# A nanobody against molybdopterin synthase, one candidate at a time

The target, the catalytic subunit of molybdopterin synthase from Thermosulfidibacter takaii: MITSVDRLIQEVTHSSDLDNLGMILIHKGIVRGKSRSGESIKALEVRCDPEKIEELEQQFSTHPGIEFVKVIVNTGKLQVGDEIMSIVVAGRFREDVIPTFQKLLELVKQNIEEKEIT

The starting binder, a nanobody: QVQLQESGGGLVQPGGSLRLSCSASGSISSIDFLGWYRQALGKQRELVANINTDGETGYIDSVKGRFTISRDNAKNMVYLQMNSLKPEDTAVYFCNAYGLVSPDSIGVEDYWGQGTQVTVSS

Modelled complex:
């Protein structure tokens, strides 16, 4: 299942101060059909600590210049083409949003365990 | 290139205070945020606090009310005043600077100091 981008954008605009909403970034991780070594992937097993993901979401929601943060991680056995995760960061200026997004993505990825099933 | 140098770490008793300092030098015009991360033994590095060029701040919940981040833009310094220290605050504290490579870029510059040890022992 892939989370609707239009729904995510609506959540951002409904919960944000529009005077401070100049940028929305959305990242979607998708299960590839091939590994980095070129082997066919049949499925991906994904695990994470949902409390740690929620902590990261809260931490970055109070980041200066940020209006909205949402992190969705789909756990369990995922098929090729399935969404692994969605990360939304929205806020005031490019210099607030882009670096914050990259930091959050890095930390979220460090808290997700993936096992390719070939 | 930006170089970051931390100072002010050390050993302190529970309830004590420390003030960390970080100096930034080099090509600093692209730096949008200065901040502090920490890494306890066996743990992942975590955000502690950050501050932008306008002085707006963010803190993780576990340090709110005890830690204060501040900056001196003229000197390119960032400080972390740590009060009411607890054993759980024991970690290596890293100064971090990040921002856009340029106003028109999607590239991010990300710089780290070498870290300073803070130890709170009962």
């Amino acid at each position: 299942m892939i989370t609707s981008v239009d729904r995510l954008i609506q959540e951002v605009t409904h919960s944000s101060d529009l005077d401070n909403l100049g940028m929305i970034l959305i990242h979607k991780g998708i299960v590839r059909g091939k590994s980095r070594s070129g082997e066919s992937i049949k499925a991906l097993e994904v695990r994470c600590d949902p409390e740690k993901i929620e902590e990261l979401e809260q931490q970055f929601s109070t980041h200066p210049g940020i209006e909205f943060v949402k992190v969705i991680v789909n756990t369990g056995k995922l098929q090729v083409g399935d969404e692994i995760m969605s990360i939304v960061v929205a806020g005031r200026f490019r210099e607030d949003v882009i670096p914050t997004f990259q930091k959050l993505l890095e930390l979220v990825k460090q808290n997700i365990e993936e096992k390719e099933i070939t | 290139q930006v170089q970051l140098q931390e100072s002010g770490g050390g050993l302190v008793q529970p309830g004590g205070s420390l003030r960390l300092s970080c100096s930034a030098s080099g090509s600093i015009s692209s730096i949008d945020f200065l901040g502090w991360y920490r890494q306890a033994l066996g743990k992942q590095r975590e955000l502690v606090a950050n501050i932008n060029t306008d002085g707006e701040t963010g803190y993780i919940d576990s340090v709110k009310g005890r830690f204060t981040i501040s900056r001196d833009n003229a000197k390119n310094m960032v400080y972390l005043q740590m009060n009411s220290l607890k054993p759980e605050d024991t970690a290596v504290y890293f100064c971090n600077a990040y921002g856009l490579v340029s106003p028109d870029s999607i590239g991010v510059e990300d710089y780290w100091g070498q870290g300073t040890q803070v130890t709170v022992s009962s």

Residues are numbered sequentially along each chain, without an antibody numbering scheme. Every structure and outcome here was computed rather than measured, with each effect resting on how a structure prediction model scored the interface.

The site centered on a helical stretch of the target, running from charged Arg94, Glu95 and Asp96 through nonpolar Ile98 and Pro99 to Gln102, Lys103 and Glu106. Beside it lay the target's loop residues His63, Pro64 and Arg92. The nanobody laid CDR3 along the helix, turned CDR2 toward the loops, and touched both with CDR1. Each candidate was made from the best design up to that point, the parent sequence, and compared with it.

## CDR3 along the target helix

The first candidate carried N96W, replacing a CDR3 asparagine that hydrogen-bonded to the target's Lys103. The edit was predicted to impair binding, and the starting design remained the parent sequence. The model could not place this binder with confidence. Tryptophan lacks the amide oxygen that can accept a bond from lysine, and its bulk may have been hard to accommodate.

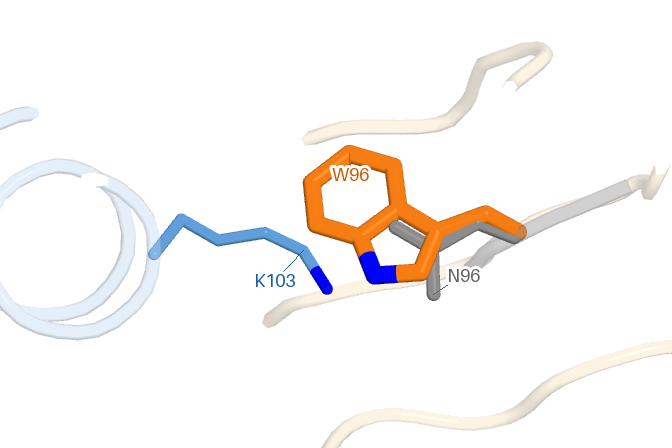
N96W near the target's Lys103, overlaid on the earlier pose, with the old side chain gray, the new one orange and target residues blue. Dashes in these pictures mark polar contacts in a single prediction; the description keeps to bonds found in a majority of the models.

V108I lengthened a CDR3 valine that rested against the target's Ile98, Pro99 and Gln102. Predicted binding was essentially unchanged, and the edit was not kept. Isoleucine held on to Gln102 alone, while contacts shifted elsewhere: the binder's Asp32 and Phe33 reached the target's Pro99, but left Glu95 and Asp96, respectively. The gains and losses may have canceled out.

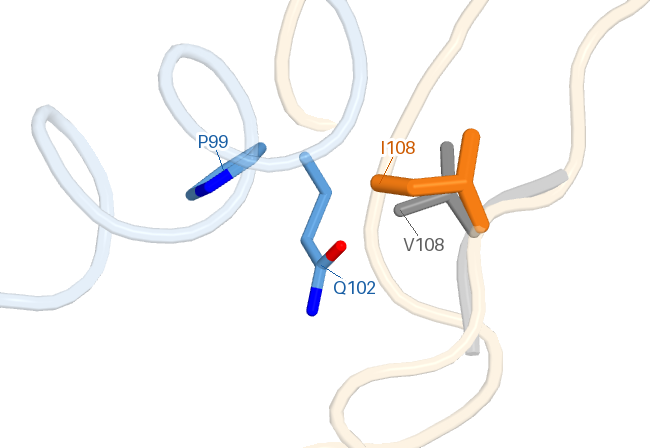
V108I with the target's Pro99 and Gln102, the old binder overlaid on the new pose.

Next came G99W, at a CDR3 glycine that only grazed the target's Pro99. This candidate was less likely to bind, by the model, and was set aside. No reliable pose emerged. The loop may have needed glycine's backbone freedom, or simply had no room for a large side chain.

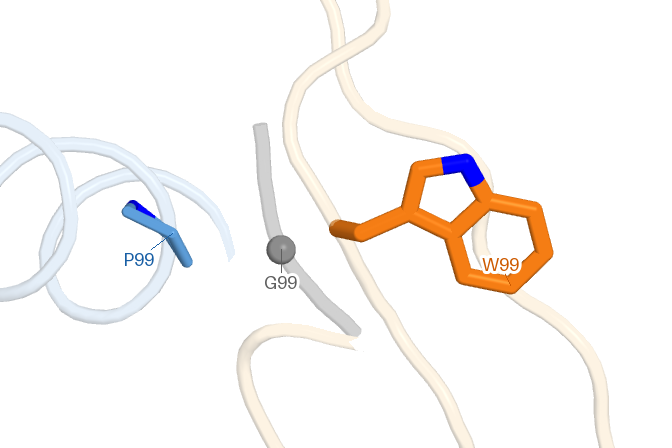
G99W beside the target's Pro99.

## The CDR loops around His63, Asp96 and Pro99

In CDR1, the binder's Asp32 leaned on the target's Glu95, and D32Y exchanged it for tyrosine. Predicted binding was far stronger, and this candidate became the parent sequence. Tyr32 packed against both Glu95 and Asp96 and hydrogen-bonded to the latter. The binder's Leu47 also gained packing and a backbone bond with the target's Gln59, although its Gln44 let go of the target's Gln110. The likely benefit was twofold: a negative charge left an acidic patch, and a hydrogen-bond donor arrived.

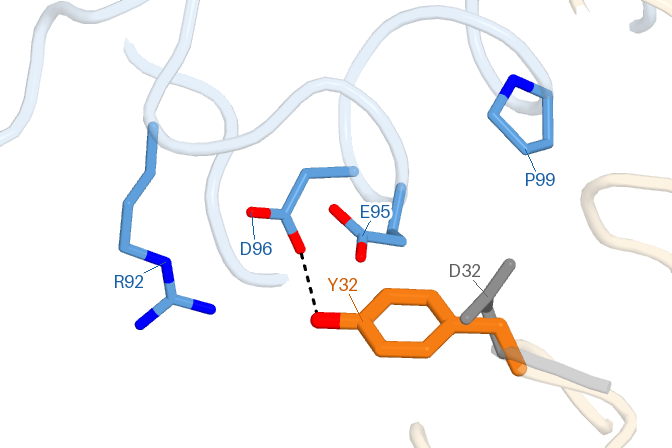
D32Y with the target's Arg92, Glu95, Asp96 and Pro99.

Y98L removed a CDR3 tyrosine that hydrogen-bonded to the target's His63 and lay against His63, Pro99 and Lys103. The result was far inferior by the score, so the parent sequence stood. Leucine touched only Pro99, and the binder's Asn96 lost its bond to the target's Lys103. In this setting, the shorter, nonpolar side chain apparently left too little holding the His63 region.

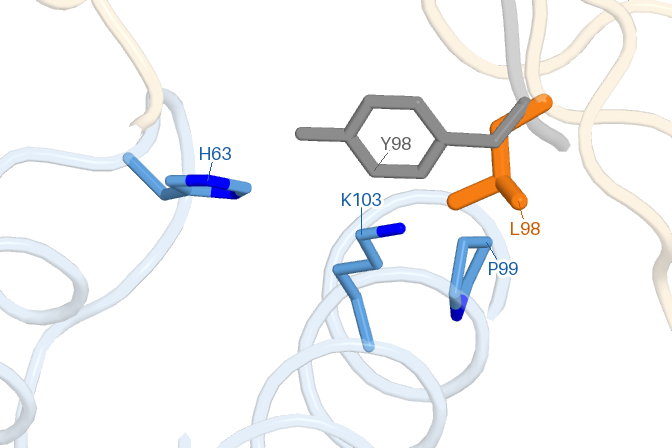
Y98L with the target's His63, Pro99 and Lys103.

The binder's Phe33, in CDR1, spanned the target's His63, Pro64, Asp96 and Pro99. Changing it with F33P was predicted to impair binding severely, and the edit was dropped. The model settled on no trustworthy arrangement of the complex. Proline removed a broad aromatic surface and restricted the backbone, and either could have been responsible.

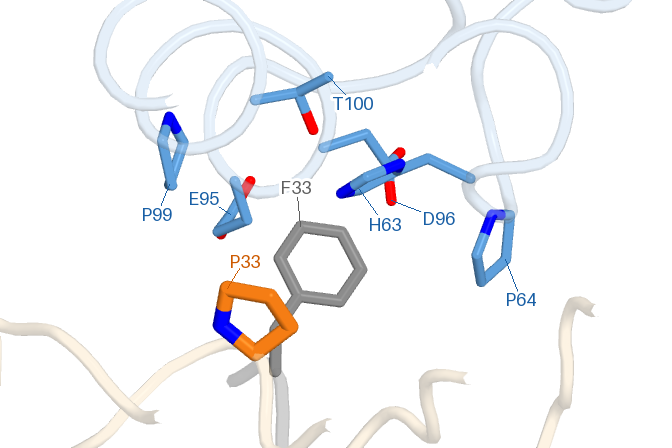
F33P overlaid on the earlier pose, with the target's His63, Pro64, Glu95, Asp96, Pro99 and Thr100.

One candidate combined G58P and Y98M. The CDR2 glycine had only brushed the target's Thr62 and Pro64, whereas the tyrosine engaged His63, Pro99 and Lys103. Predicted binding was much weaker, and neither edit was retained. The pose was too uncertain to read contacts from. A stiffened CDR2 and the missing tyrosine were both plausible causes, which this candidate could not separate.

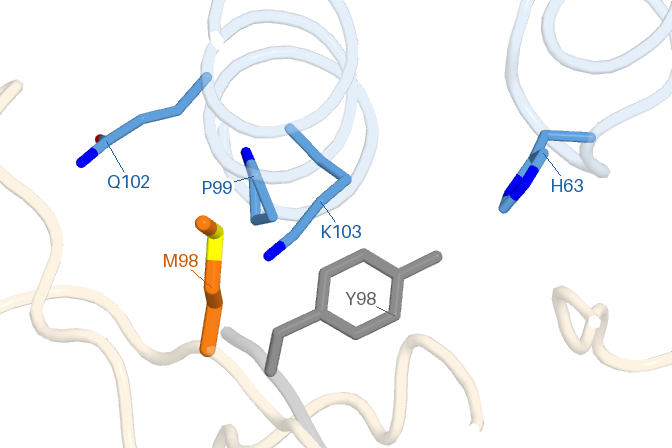
Y98M with the target's His63, Pro99, Gln102 and Lys103.

F33M put a flexible, nonpolar chain in place of the CDR1 ring that covered the target's His63, Pro64, Asp96 and Pro99. By the model, this candidate was far less likely to bind, and it was discarded. Methionine reached only Pro64, and the binder's Tyr98 stopped packing on the target's His63. Together with the proline result, this suggested that the position needed a flat ring to bridge the target's loop and helix.

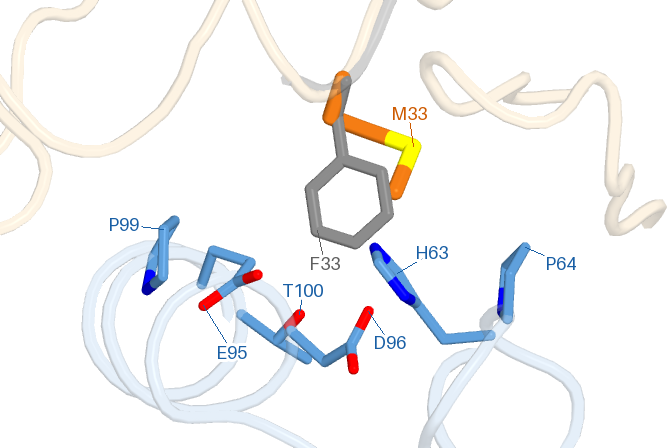
F33M with the target's His63, Pro64, Glu95, Asp96, Pro99 and Thr100.

L100Y enlarged a CDR3 leucine nestled among the target's Arg94, Glu95, Ile98 and Pro99. It proved far inferior by the score and went no further. Tyrosine hydrogen-bonded to Arg94 and packed against it, but left the other residues behind. The binder's Ser105 also lost its backbone bond to Arg94, and its Val108 lost touch with Ile98. The ring probably fitted poorly where leucine had sat, and the new bond did not make up for that.

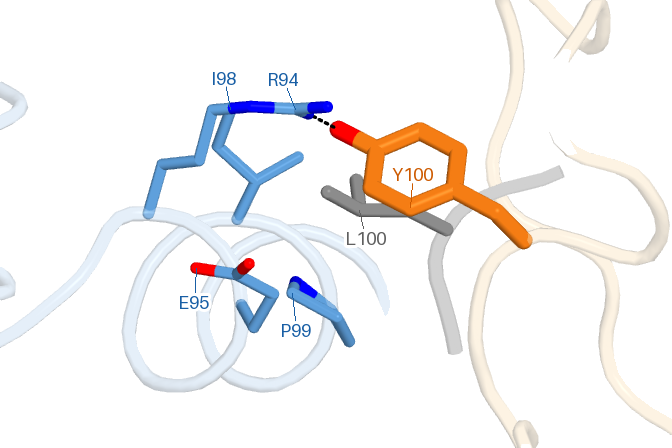
L100Y with the target's Arg94, Glu95, Ile98 and Pro99.

F33Y and Y98L were then made together. The binder's Phe33 had covered the target's His63, Pro64, Asp96 and Pro99, while its Tyr98 had bonded to His63 and also touched Pro99 and Lys103. The pair was predicted to improve binding, and both edits joined Tyr32 in the parent sequence. Tyr33 still packed on His63, Pro64 and Asp96, and added hydrogen bonds to the backbone of the last two. Leu98 lay against Pro99 and Lys103, though the binder's Tyr37 and Asn96 lost contact with that lysine.

Because Y98L alone had fared so poorly on the same parent sequence, F33Y evidently made the difference, perhaps by anchoring the region that Tyr98 had helped hold. Whether leucine was preferable to tyrosine at position 98 alongside Tyr33 remained untested.

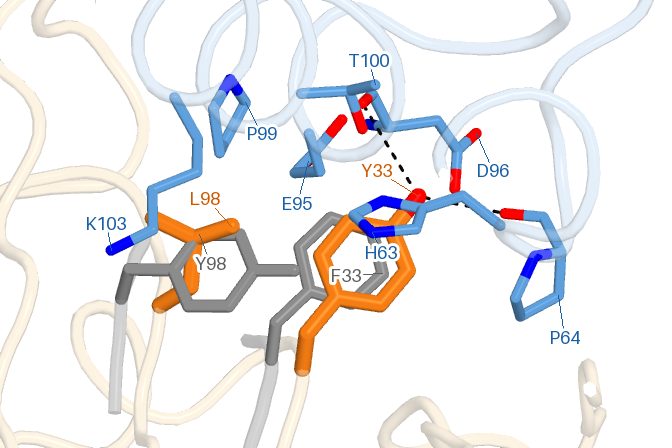
F33Y and Y98L with the target's His63, Pro64, Glu95, Asp96, Pro99, Thr100 and Lys103.

## Around the target's charged patch and neighboring loop

D104G stripped the side chain from a CDR3 aspartate that made only glancing contact with the target's Arg94. The candidate was about level with the parent sequence by the score and was not adopted. Glycine stayed just as marginal to Arg94, suggesting that the aspartate had contributed little despite the opposite charge nearby.

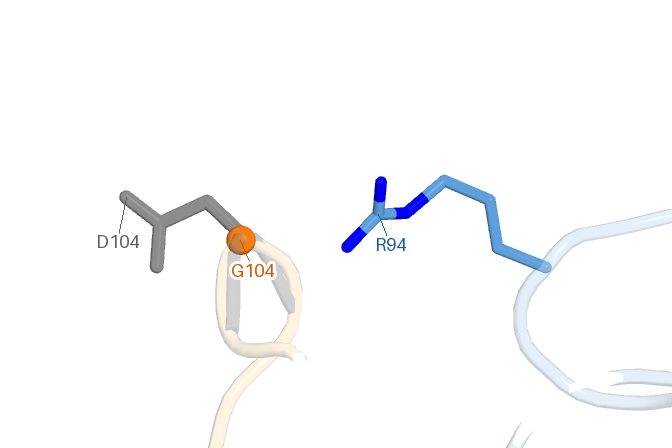
D104G beside the target's Arg94.

Another candidate paired Y32W with V108K. The binder's Tyr32 had packed on the target's Glu95 and Asp96, bonding to Asp96, and its Val108 had rested on Ile98, Pro99 and Gln102. Predicted binding was weaker, so the parent sequence stayed. Tryptophan reproduced the tyrosine's contacts. Lysine kept Gln102 and formed a salt bridge with the target's Glu106, but gave up Ile98 and Pro99. Isoleucine had shed those same contacts at no apparent cost, so their loss was not a sufficient explanation, and neither edit could be singled out.

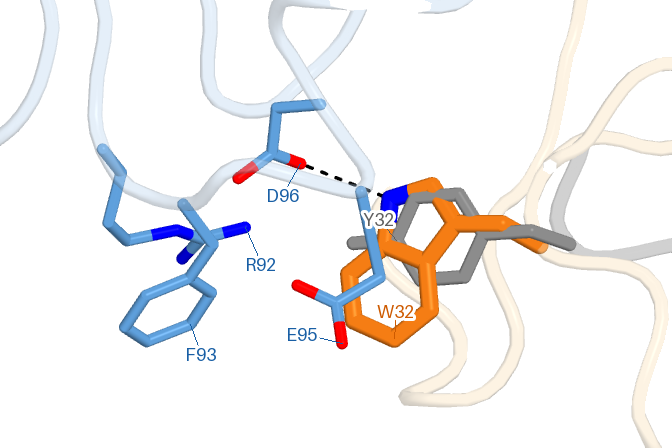
Y32W with the target's Arg92, Phe93, Glu95 and Asp96.

In CDR2, N50D turned an amide into an acid at a residue that packed against the target's His63 and hydrogen-bonded to it. The model rated this candidate much less likely to bind, and it was rejected. Aspartate made the same contacts, so these did not explain the drop. One possibility was the cost of partly burying a negative charge.

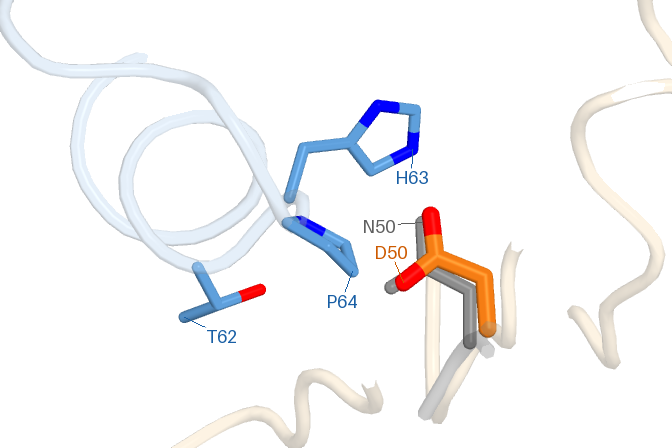
N50D with the target's Thr62, His63 and Pro64.

Y32R brought a positive charge to the CDR1 position where tyrosine touched the target's Glu95 and hydrogen-bonded to Asp96. This candidate was superior by the score and became the parent sequence. Arginine kept the packing on Glu95 and formed a salt bridge with Asp96. It also came close to the target's like-charged Arg92, while the binder's Tyr33 lost its bond to the Asp96 backbone and its Asn52 left the target's Pro64. Charge pairing seemed to outweigh those costs, consistent with the progression from acidic to neutral to basic at this position.

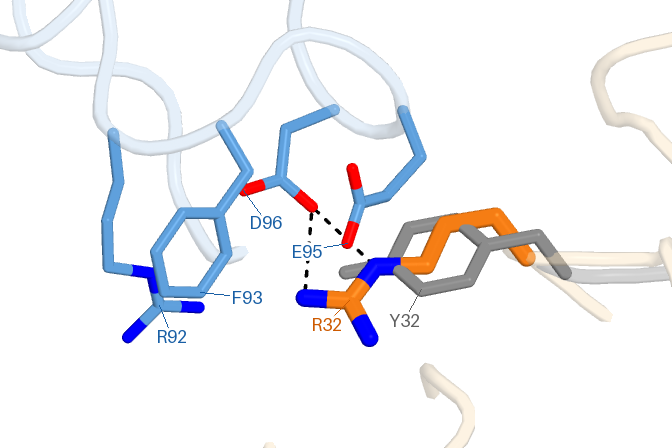
Y32R with the target's Arg92, Phe93, Glu95 and Asp96.

G58P was tried on its own, at the CDR2 glycine that skimmed the target's Thr62 and Pro64. It was predicted to impair binding greatly and was not carried forward. As with the earlier candidate containing this edit, no dependable pose was found. Since the glycine made so little contact, proline probably did its harm by distorting the binder's backbone.

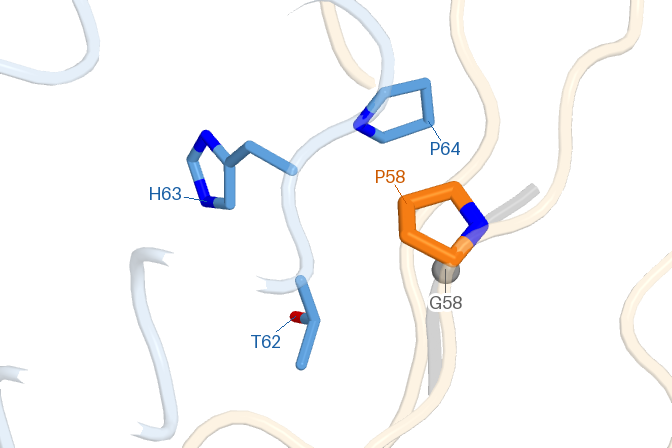
G58P overlaid on the earlier pose, with the target's Thr62, His63 and Pro64.

D104N neutralized the CDR3 aspartate at the fringe of the target's Arg94. Predicted binding hardly moved, and the parent sequence was retained. Asparagine likewise scarcely met Arg94, supporting the idea that this side chain mattered little to the interface.

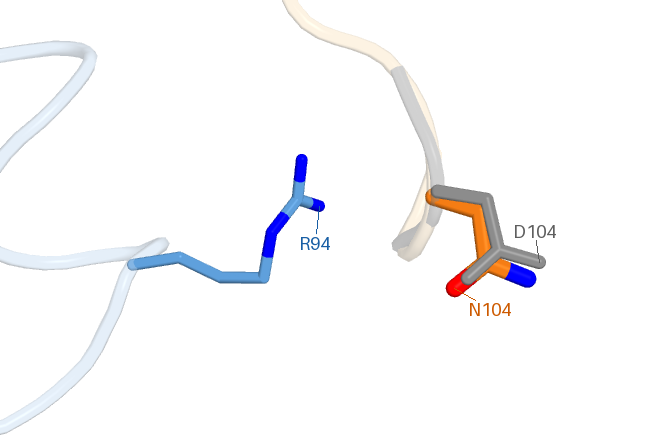
D104N beside the target's Arg94.

## The whole interface

The best design was the Y32R candidate, which differed from the start by D32R, F33Y and Y98L. Its interface was modeled with confidence, and its predicted binding was far stronger than the starting nanobody's.

Its sequence: QVQLQESGGGLVQPGGSLRLSCSASGSISSIRYLGWYRQALGKQRELVANINTDGETGYIDSVKGRFTISRDNAKNMVYLQMNSLKPEDTAVYFCNALGLVSPDSIGVEDYWGQGTQVTVSS

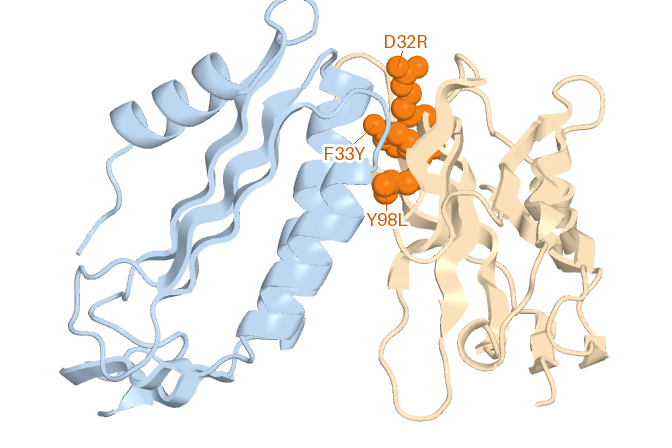
The final complex, with the target pale blue, the binder pale orange and the side chains that differ from the start as orange spheres.

The predictions favored a binder that met the target's acidic Glu95 and Asp96 with a hydrogen-bond donor at position 32, best of all arginine. Position 33 called for an aromatic ring across the target's His63, Pro64 and Asp96, with tyrosine adding a bond to the target's backbone. The binder's Leu100 suited the nonpolar surface of Ile98 and Pro99, and its neutral Asn50 suited His63. At position 98, leucine was acceptable only in company with Tyr33.

Salt bridges from the binder's Glu56 to the target's Arg92 and from its Asp110 to Lys103 persisted, as did backbone bonds from its Pro103 and Ser105 to Arg94, though those binder positions were never edited. Position 104 tolerated glycine or asparagine, and position 108 tolerated isoleucine. The predictions argued against an acid at binder position 32 or 50, proline at 33 or 58, methionine at 33, tryptophan at 96 or 99, and tyrosine at 100.